The target, a cyclic nucleotide-binding domain-containing protein from Nocardioides, had this sequence: MAADPEIVEALGRTDLFSGLGRKHLTAIASQARLVHHAEGKDITEQGGGAAGFHLIKEGNASVHVNGQDRPGLGPGDYFGEISMIDGQPRSATVHAETEMTTISIPSWSFHPILEEEPEVAKVLLKVLCARLRAVESAR

The starting design, a 73-residue minibinder, had this one: SKRRRRRLREFLKILEEMVEFAEERRRAYSKRYFENPDDREDRERYFEIMRILSQMYLIAKIAEKRVRKMLKE

Predicted starting complex, target first:
Amino acid sequence: MAADPEIVEALGRTDLFSGLGRKHLTAIASQARLVHHAEGKDITEQGGGAAGFHLIKEGNASVHVNGQDRPGLGPGDYFGEISMIDGQPRSATVHAETEMTTISIPSWSFHPILEEEPEVAKVLLKVLCARLRAVESAR
Amino acid sequence: SKRRRRRLREFLKILEEMVEFAEERRRAYSKRYFENPDDREDRERYFEIMRILSQMYLIAKIAEKRVRKMLKE
């Protein structure tokens, strides 16, 4: 099944995937699902659905890490990318402040993407190197 | 093909270097962090750098394992 073009475009607009061409974006998008979250729901549910990448398509969320609030998230923002990559849960709580729709990629589906197309790793690493340089040079 | 295998070996070398780089940088920043514990901005910057380095390490390790398997095929 070909990936939804709207999902492909949304992933390509994120900084994490911005360097990927359409072929690789489509491969990642084909593993994604649209998930609806009711206002007031926490998006840290146990089981296989909590670990993974979540890009907010609609709605707003708040984030709590170790009991402290972080800046809120809205459309175009994402969370869970580290848990997607390393398969480990985080102590962050993401709370739907409105009805939300996310583009969600489970962590168990992400590793095969890297295994099938190791060139995806090359693109991701280039983005991460650029981010590292930017943070290192900020004072 | 021989060209494909050469390209994969070159890529593997880059991945191995990235793993070493991320490990070395994490150790260096960990040491620097303990030397400057009172600067809140340095603490937040330290955690962001460590997050990025952890992402780099994990992605490079996964790709490294796959490229090694491809070279055996």

The site was a mostly helical surface, with a hydrophobic strip formed by target I82, I85, L114, P118, A121, L124, L125, L128, L132 and V135. Charged target residues bordered it, among them E81, D86, E115, R131 and E136. The binder laid its third helix along this strip, while its first helix added contacts through F11, M18, F21, R25 and Y29.

Each candidate carried one or two substitutions in the binder and was compared with the baseline, the best design up to that point. All structures and changes in binding described here were predicted by computation, and none was measured.

The first candidate was R51D. Binder R51, on the third helix, formed a salt bridge with target E81 and rested against I82. Reversing its charge raised the predicted affinity, and R51D entered the baseline. The aspartate had no steady partner. Elsewhere, binder I62 gained contact with target E115, binder R66 let go of that residue, and binder M18 lost target C129. These contacts did not explain the gain, but the original salt bridge was evidently dispensable in the model.

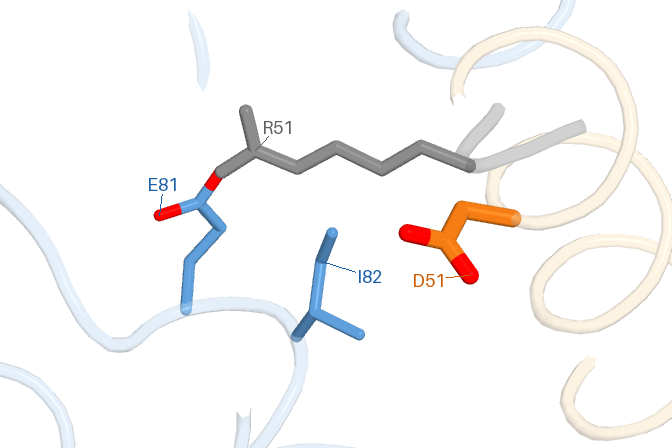
R51D near target E81 and I82, with the old side chain in gray, the new one in orange and target residues in blue. Dashes in these pictures mark polar contacts in a single prediction; the text goes by what most predictions agree on, which may be fewer bonds.

Next came I52T, at an isoleucine that lay against target L128, R131 and L132. This candidate ranked worse. Threonine reached the same three residues, so the likely cost lay in the quality of the contact: it branches like isoleucine but is smaller, and it brought a hydroxyl to a largely nonpolar patch.

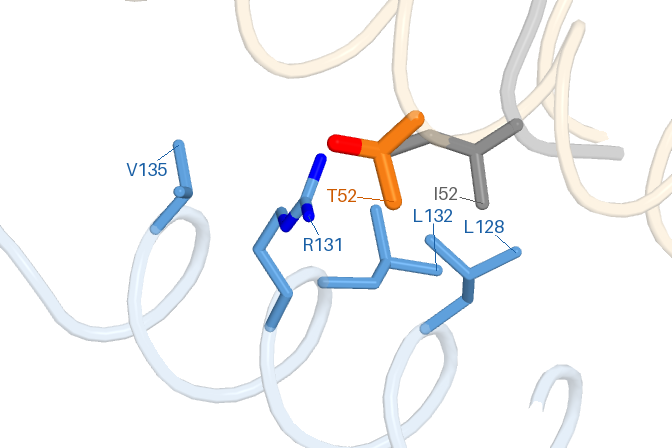
I52T beside target L128, R131, L132 and V135.

M18L/I52T paired that substitution with one on the first helix, where binder M18 touched target L125. The pair ranked about level with the baseline and was not kept. L18 still met target L125, while T52 met only L128 and L132. Binder I59 gained target L114, and binder M56 lost target L125. Since I52T alone had been unfavorable, M18L may have offset it, although M18L was never tested by itself.

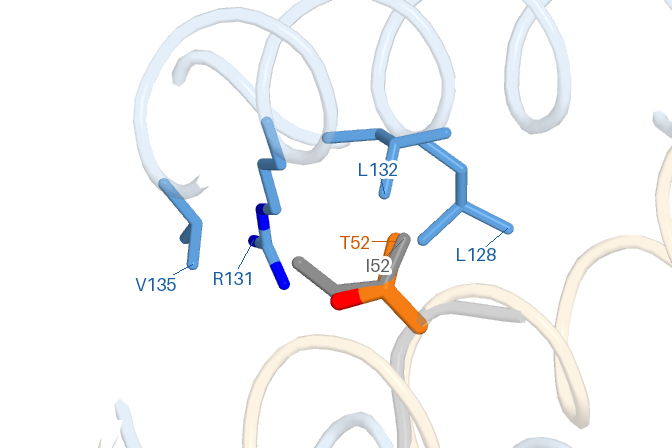
I52T from the M18L/I52T candidate, with target L128, R131, L132 and V135.

F47W enlarged a third-helix aromatic residue that had no steady contact with the target. The calculation disfavored it. Tryptophan found no partner either. Binder R66 regained its contacts with target E115, while a salt bridge between binder E44 and target R70 disappeared, so the penalty may have been indirect.

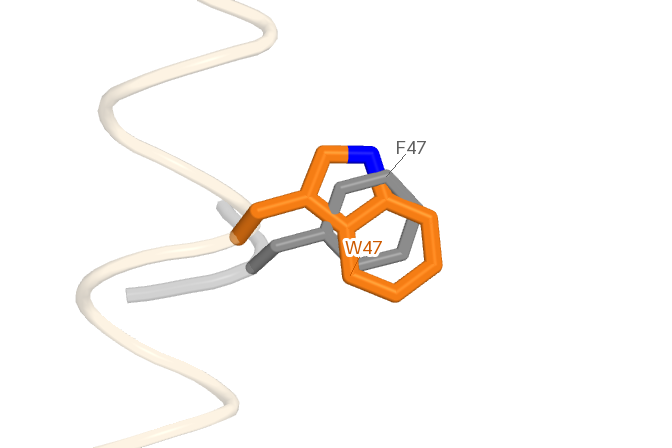
F47W, with no target residue close enough to be drawn.

Binder I59, the subject of I59N, sat on the third helix among target I85, A121, L124 and L125. Predicted affinity was far lower with asparagine. Of those four contacts only L125 remained, and the bridge from binder E44 to target R70 was lost too. An amide is costly to remove from water without hydrogen-bond partners, and this hydrophobic pocket probably offered none.

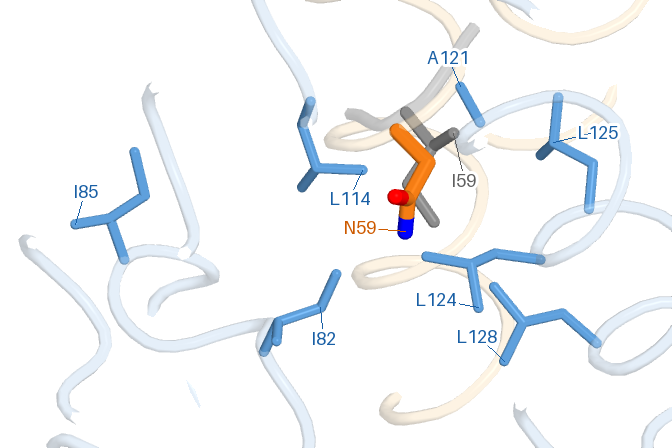
I59N among target residues including I85, A121, L124 and L125.

R45Y/Q55L replaced two polar residues on the third helix. Binder R45 hydrogen-bonded to the backbone of target V135 and E136, while binder Q55 touched target I82, D86 and L128 and hydrogen-bonded to D86. Predicted affinity was essentially unchanged, and the baseline stood. Y45 leaned on target V135 and R139, and L55 on target I82, I85 and L128. New packing may have balanced the lost hydrogen bonds, but the two effects could not be separated.

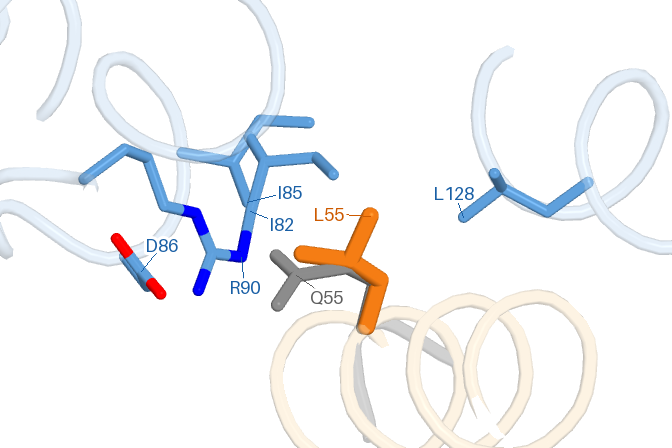
Q55L with target I82, I85, D86, R90 and L128.

F21I/I52A altered two residues that shared target L132: binder F21 met it from the first helix, and binder I52 also touched target L128 and R131. The candidate ranked far worse. No reliable bound arrangement emerged, so there were no new contacts to read. Shrinking both side chains plausibly stripped too much cover from target L132, though neither substitution could be blamed alone.

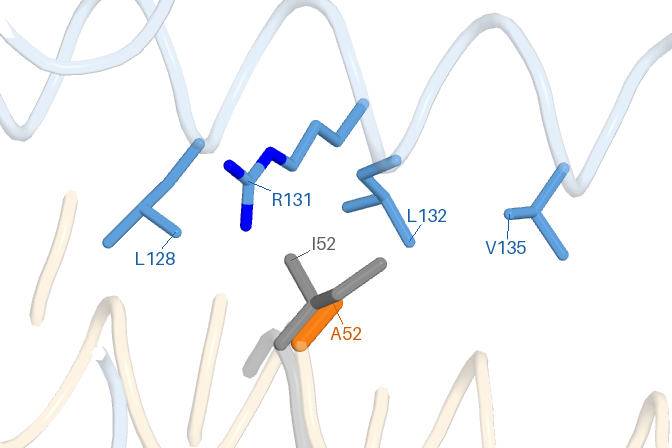
I52A with target L128, R131, L132 and V135.

R25K exchanged one positive residue for another on the first helix, where binder R25 formed a salt bridge with target E136. The exchange was computed to be neutral and was not adopted. Lysine kept the bridge, suggesting that the charge mattered more here than the shape of the group carrying it.

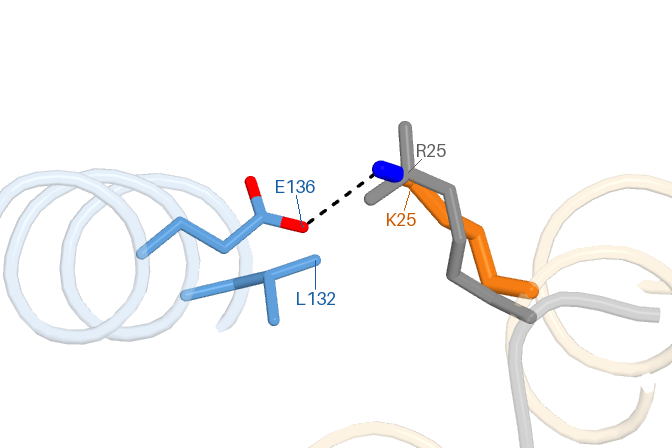
R25K beside target L132 and E136.

Earlier on the same helix, F11L replaced a ring that rested on target P118 and K122. This was expected to reduce affinity. Leucine kept both neighbors and added target E119, and several contacts shifted around target C129 and E115. A flat ring probably covered the proline and the lysine's carbon chain better, even though leucine touched more residues.

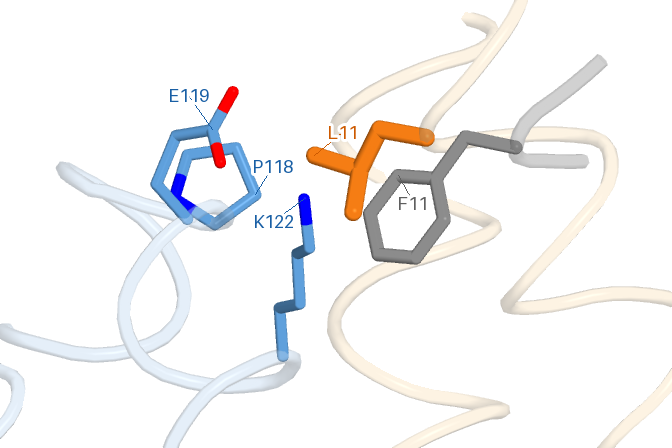
F11L against target P118, E119 and K122.

E44M/L58M put methionine at two third-helix positions. Binder E44 had been paired with target R70, and binder L58 lay against target I85 and D86. The ranking hardly moved, so neither substitution was retained. M44 only grazed target N66, Q68 and R70, while M58 preserved both of the leucine's contacts. Methionine seemed an adequate stand-in at 58 and the salt bridge seemed expendable, unless opposing effects had canceled.

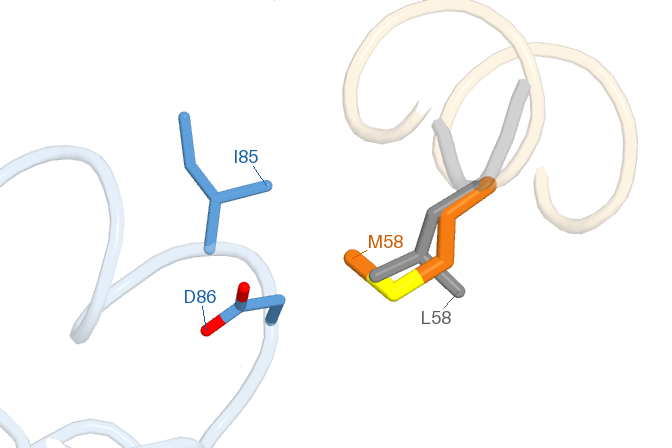
L58M next to target I85 and D86.

R66N shortened a residue late in the third helix that hydrogen-bonded to the backbone of target E116 and lay against E116 and P118. It was computed to be unfavorable. Asparagine instead touched target E115 and bonded to its backbone. Binder D51 gained target I82, and binder M56 lost target L125. The new hydrogen bond apparently could not replace arginine's reach and positive charge beside an acidic stretch.

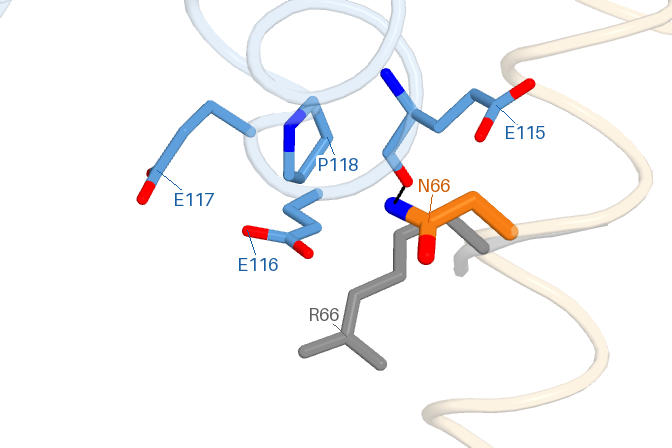
R66N with target E115, E116, E117 and P118.

I52Q placed glutamine where binder I52 met target L128, R131 and L132. The calculation strongly disfavored it. Glutamine made only glancing contact with those residues. New interactions appeared elsewhere, including a salt bridge from binder D51 to target R90, but did not make up the difference. As with threonine, the likely problem was a polar group in a spot suited to compact hydrocarbon.

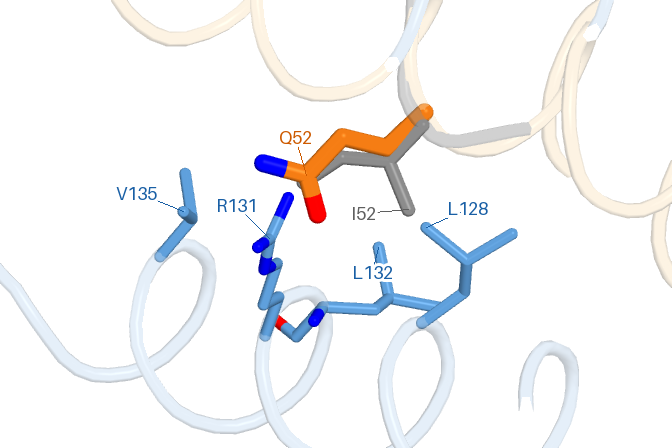
I52Q near target L128, R131, L132 and V135.

In L58R/M70N, binder L58 had been touching target I85 and D86, and binder M70, near the end of the third helix, target P118. The pair lowered predicted affinity. R58 kept only target D86, without forming a salt bridge, and N70 had no lasting contact. Each position gave up a nonpolar contact, and either loss could have accounted for the result.

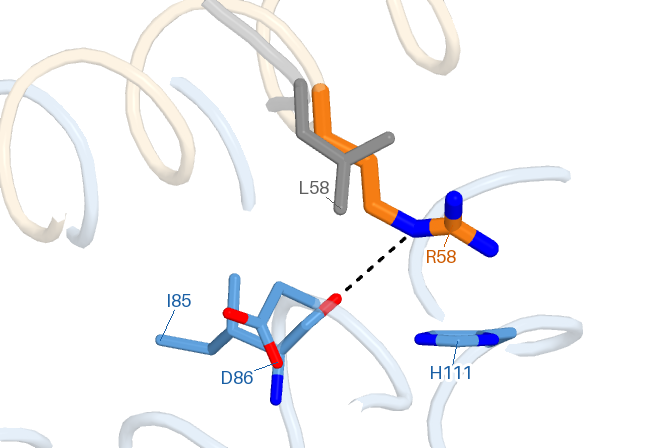
L58R with target I85, D86 and H111.

I59L moved a methyl branch in the binder residue surrounded by target I85, A121, L124 and L125. It ranked better and joined R51D in the baseline. Leucine contacted target I85, L114, L124 and L125, and binder A63 now met target P118. Read alongside I59N, this suggested that the pocket needed a hydrophobic occupant and that leucine's shape fitted it better. Leucine's greater preference for helices may also have helped.

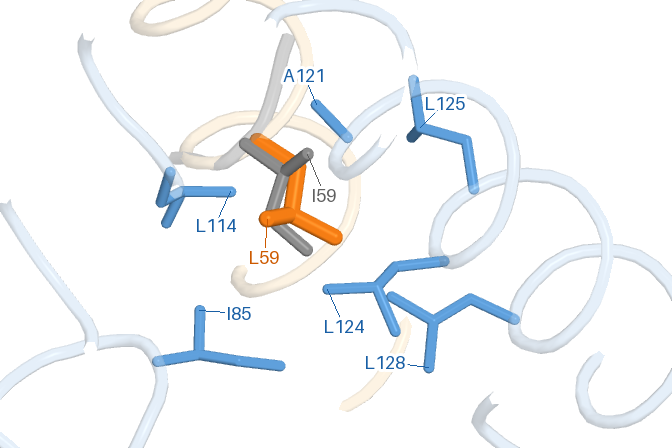
I59L among target I85, L114, A121, L124, L125 and L128.

L15I/Q55Y changed binder L15, a first-helix residue that only brushed target L125, and binder Q55, which now touched target I82 and L128. This candidate was disfavored. I15 made no steady contact, Y55 retained only target I82, and binder A63 lost target P118. Tyrosine may have been too bulky for the space, although a cost from the branched isoleucine within its helix was also possible.

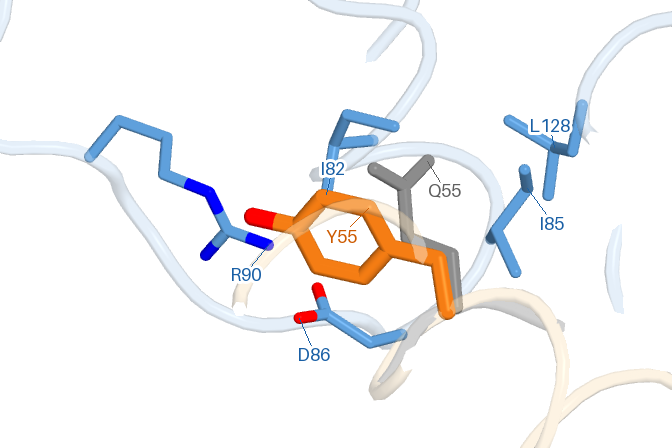
Q55Y with target I82, I85, D86, R90 and L128.

I62F introduced a ring where binder I62, on the third helix, lay against target L114 and E115. Predicted affinity fell sharply. Phenylalanine touched the same two residues, so the contacts gave no explanation. One possibility was that the larger, rigid side chain fitted poorly between binder and target.

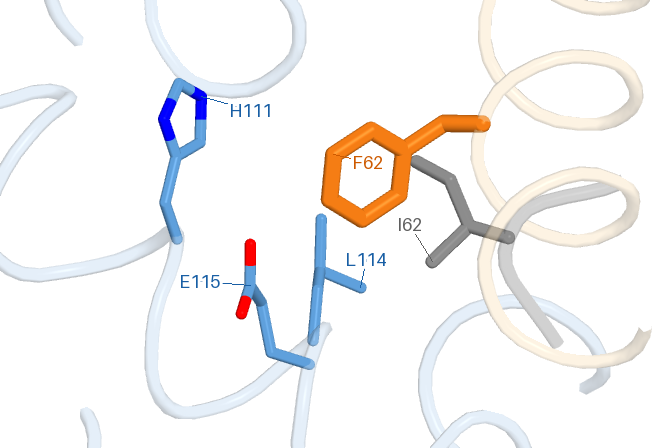
I62F beside target H111, L114 and E115.

E48Y/Q55L changed binder E48, which touched target V135 from the third helix, along with binder Q55, which touched target I82 and L128. The combination was expected to enhance affinity and became the baseline. Y48 stayed on target V135, while L55 spread across target I82, I85, D86 and L128. Binder D51 gained a salt bridge to target R90, although binder R45 lost its hydrogen bond to target E136, and binder I49 and L53 lost target L132. Fuller nonpolar coverage was a plausible reason for the gain. Q55L had been part of a neutral pair on an earlier baseline, however, and neither substitution could be credited alone.

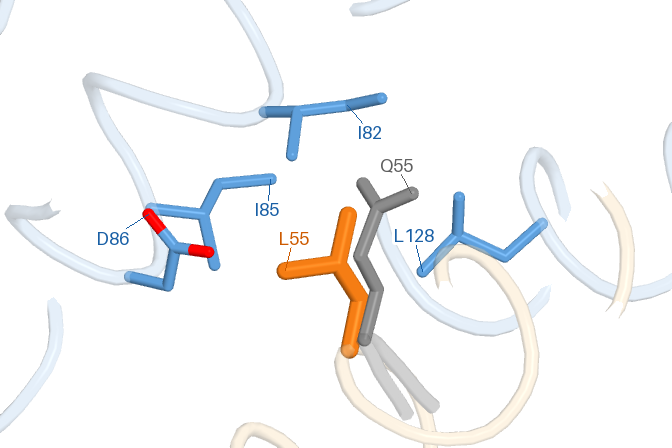
Q55L from the E48Y/Q55L candidate, with target I82, I85, D86 and L128.

L58A trimmed the binder leucine resting on target I85 and D86 to a methyl group. It ranked worse and was set aside. Alanine held neither contact, probably because it was too short. This agreed with the paired candidates, in which methionine kept target I85 with no net cost and arginine lost it in a disfavored design.

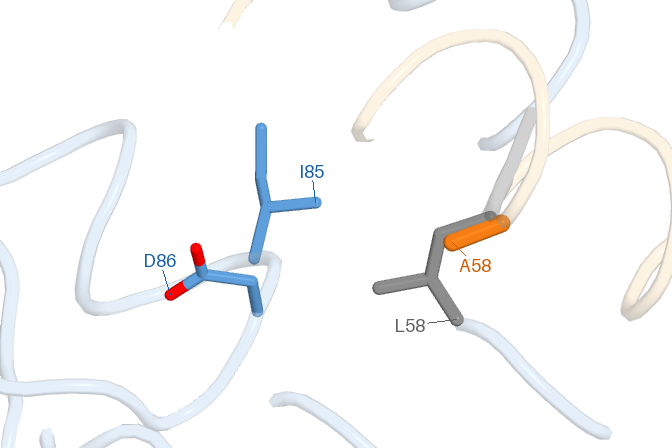
L58A next to target I85 and D86.

The best design overall carried E48Y/R51D/Q55L/I59L. It ranked far better than the start, and its interface was predicted with confidence. Its sequence was: SKRRRRRLREFLKILEEMVEFAEERRRAYSKRYFENPDDREDRERYFYIMDILSLMYLLAKIAEKRVRKMLKE

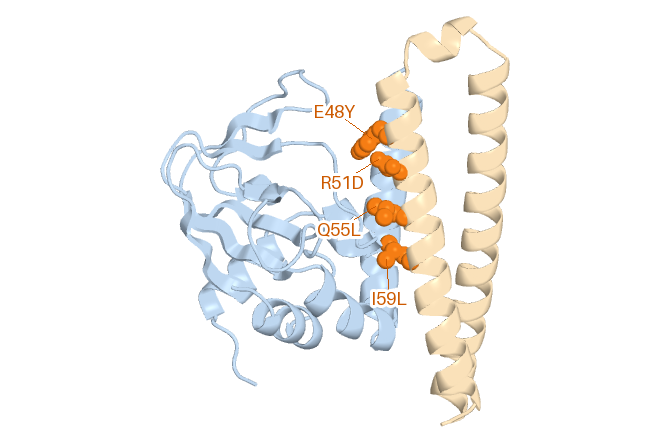
The final complex, with the target in pale blue, the binder in pale orange and the side chains that differ from the start as orange spheres.

For this target, the predictions favored a binder helix with a well-fitted aliphatic face. Binder positions 52 and 59 appeared to anchor it, with isoleucine against target L128 and L132, and leucine among target I85, L114, L124 and L125. Binder position 62 preferred isoleucine to phenylalanine, and 58 suited a nonpolar side chain long enough to reach target I85. Leucine at binder 55 and tyrosine at 48 were favored as a pair. On the first helix, the calculation preferred binder F11 to leucine over target P118, and binder F21 probably helped cover target L132.

Around that core, the predictions favored aspartate over arginine at binder 51, near target R90, and arginine over asparagine at binder 66, beside target E116. Either arginine or lysine served at binder 25, opposite target E136. The binder changes they warned against were polar residues at 52 or 59, shrinking 21 and 52 together, truncating 58, and added aromatic bulk at 47 or 62, and possibly at 55. Side-chain fit along the hydrophobic strip was generally a better guide to predicted affinity than any single salt bridge at its edge.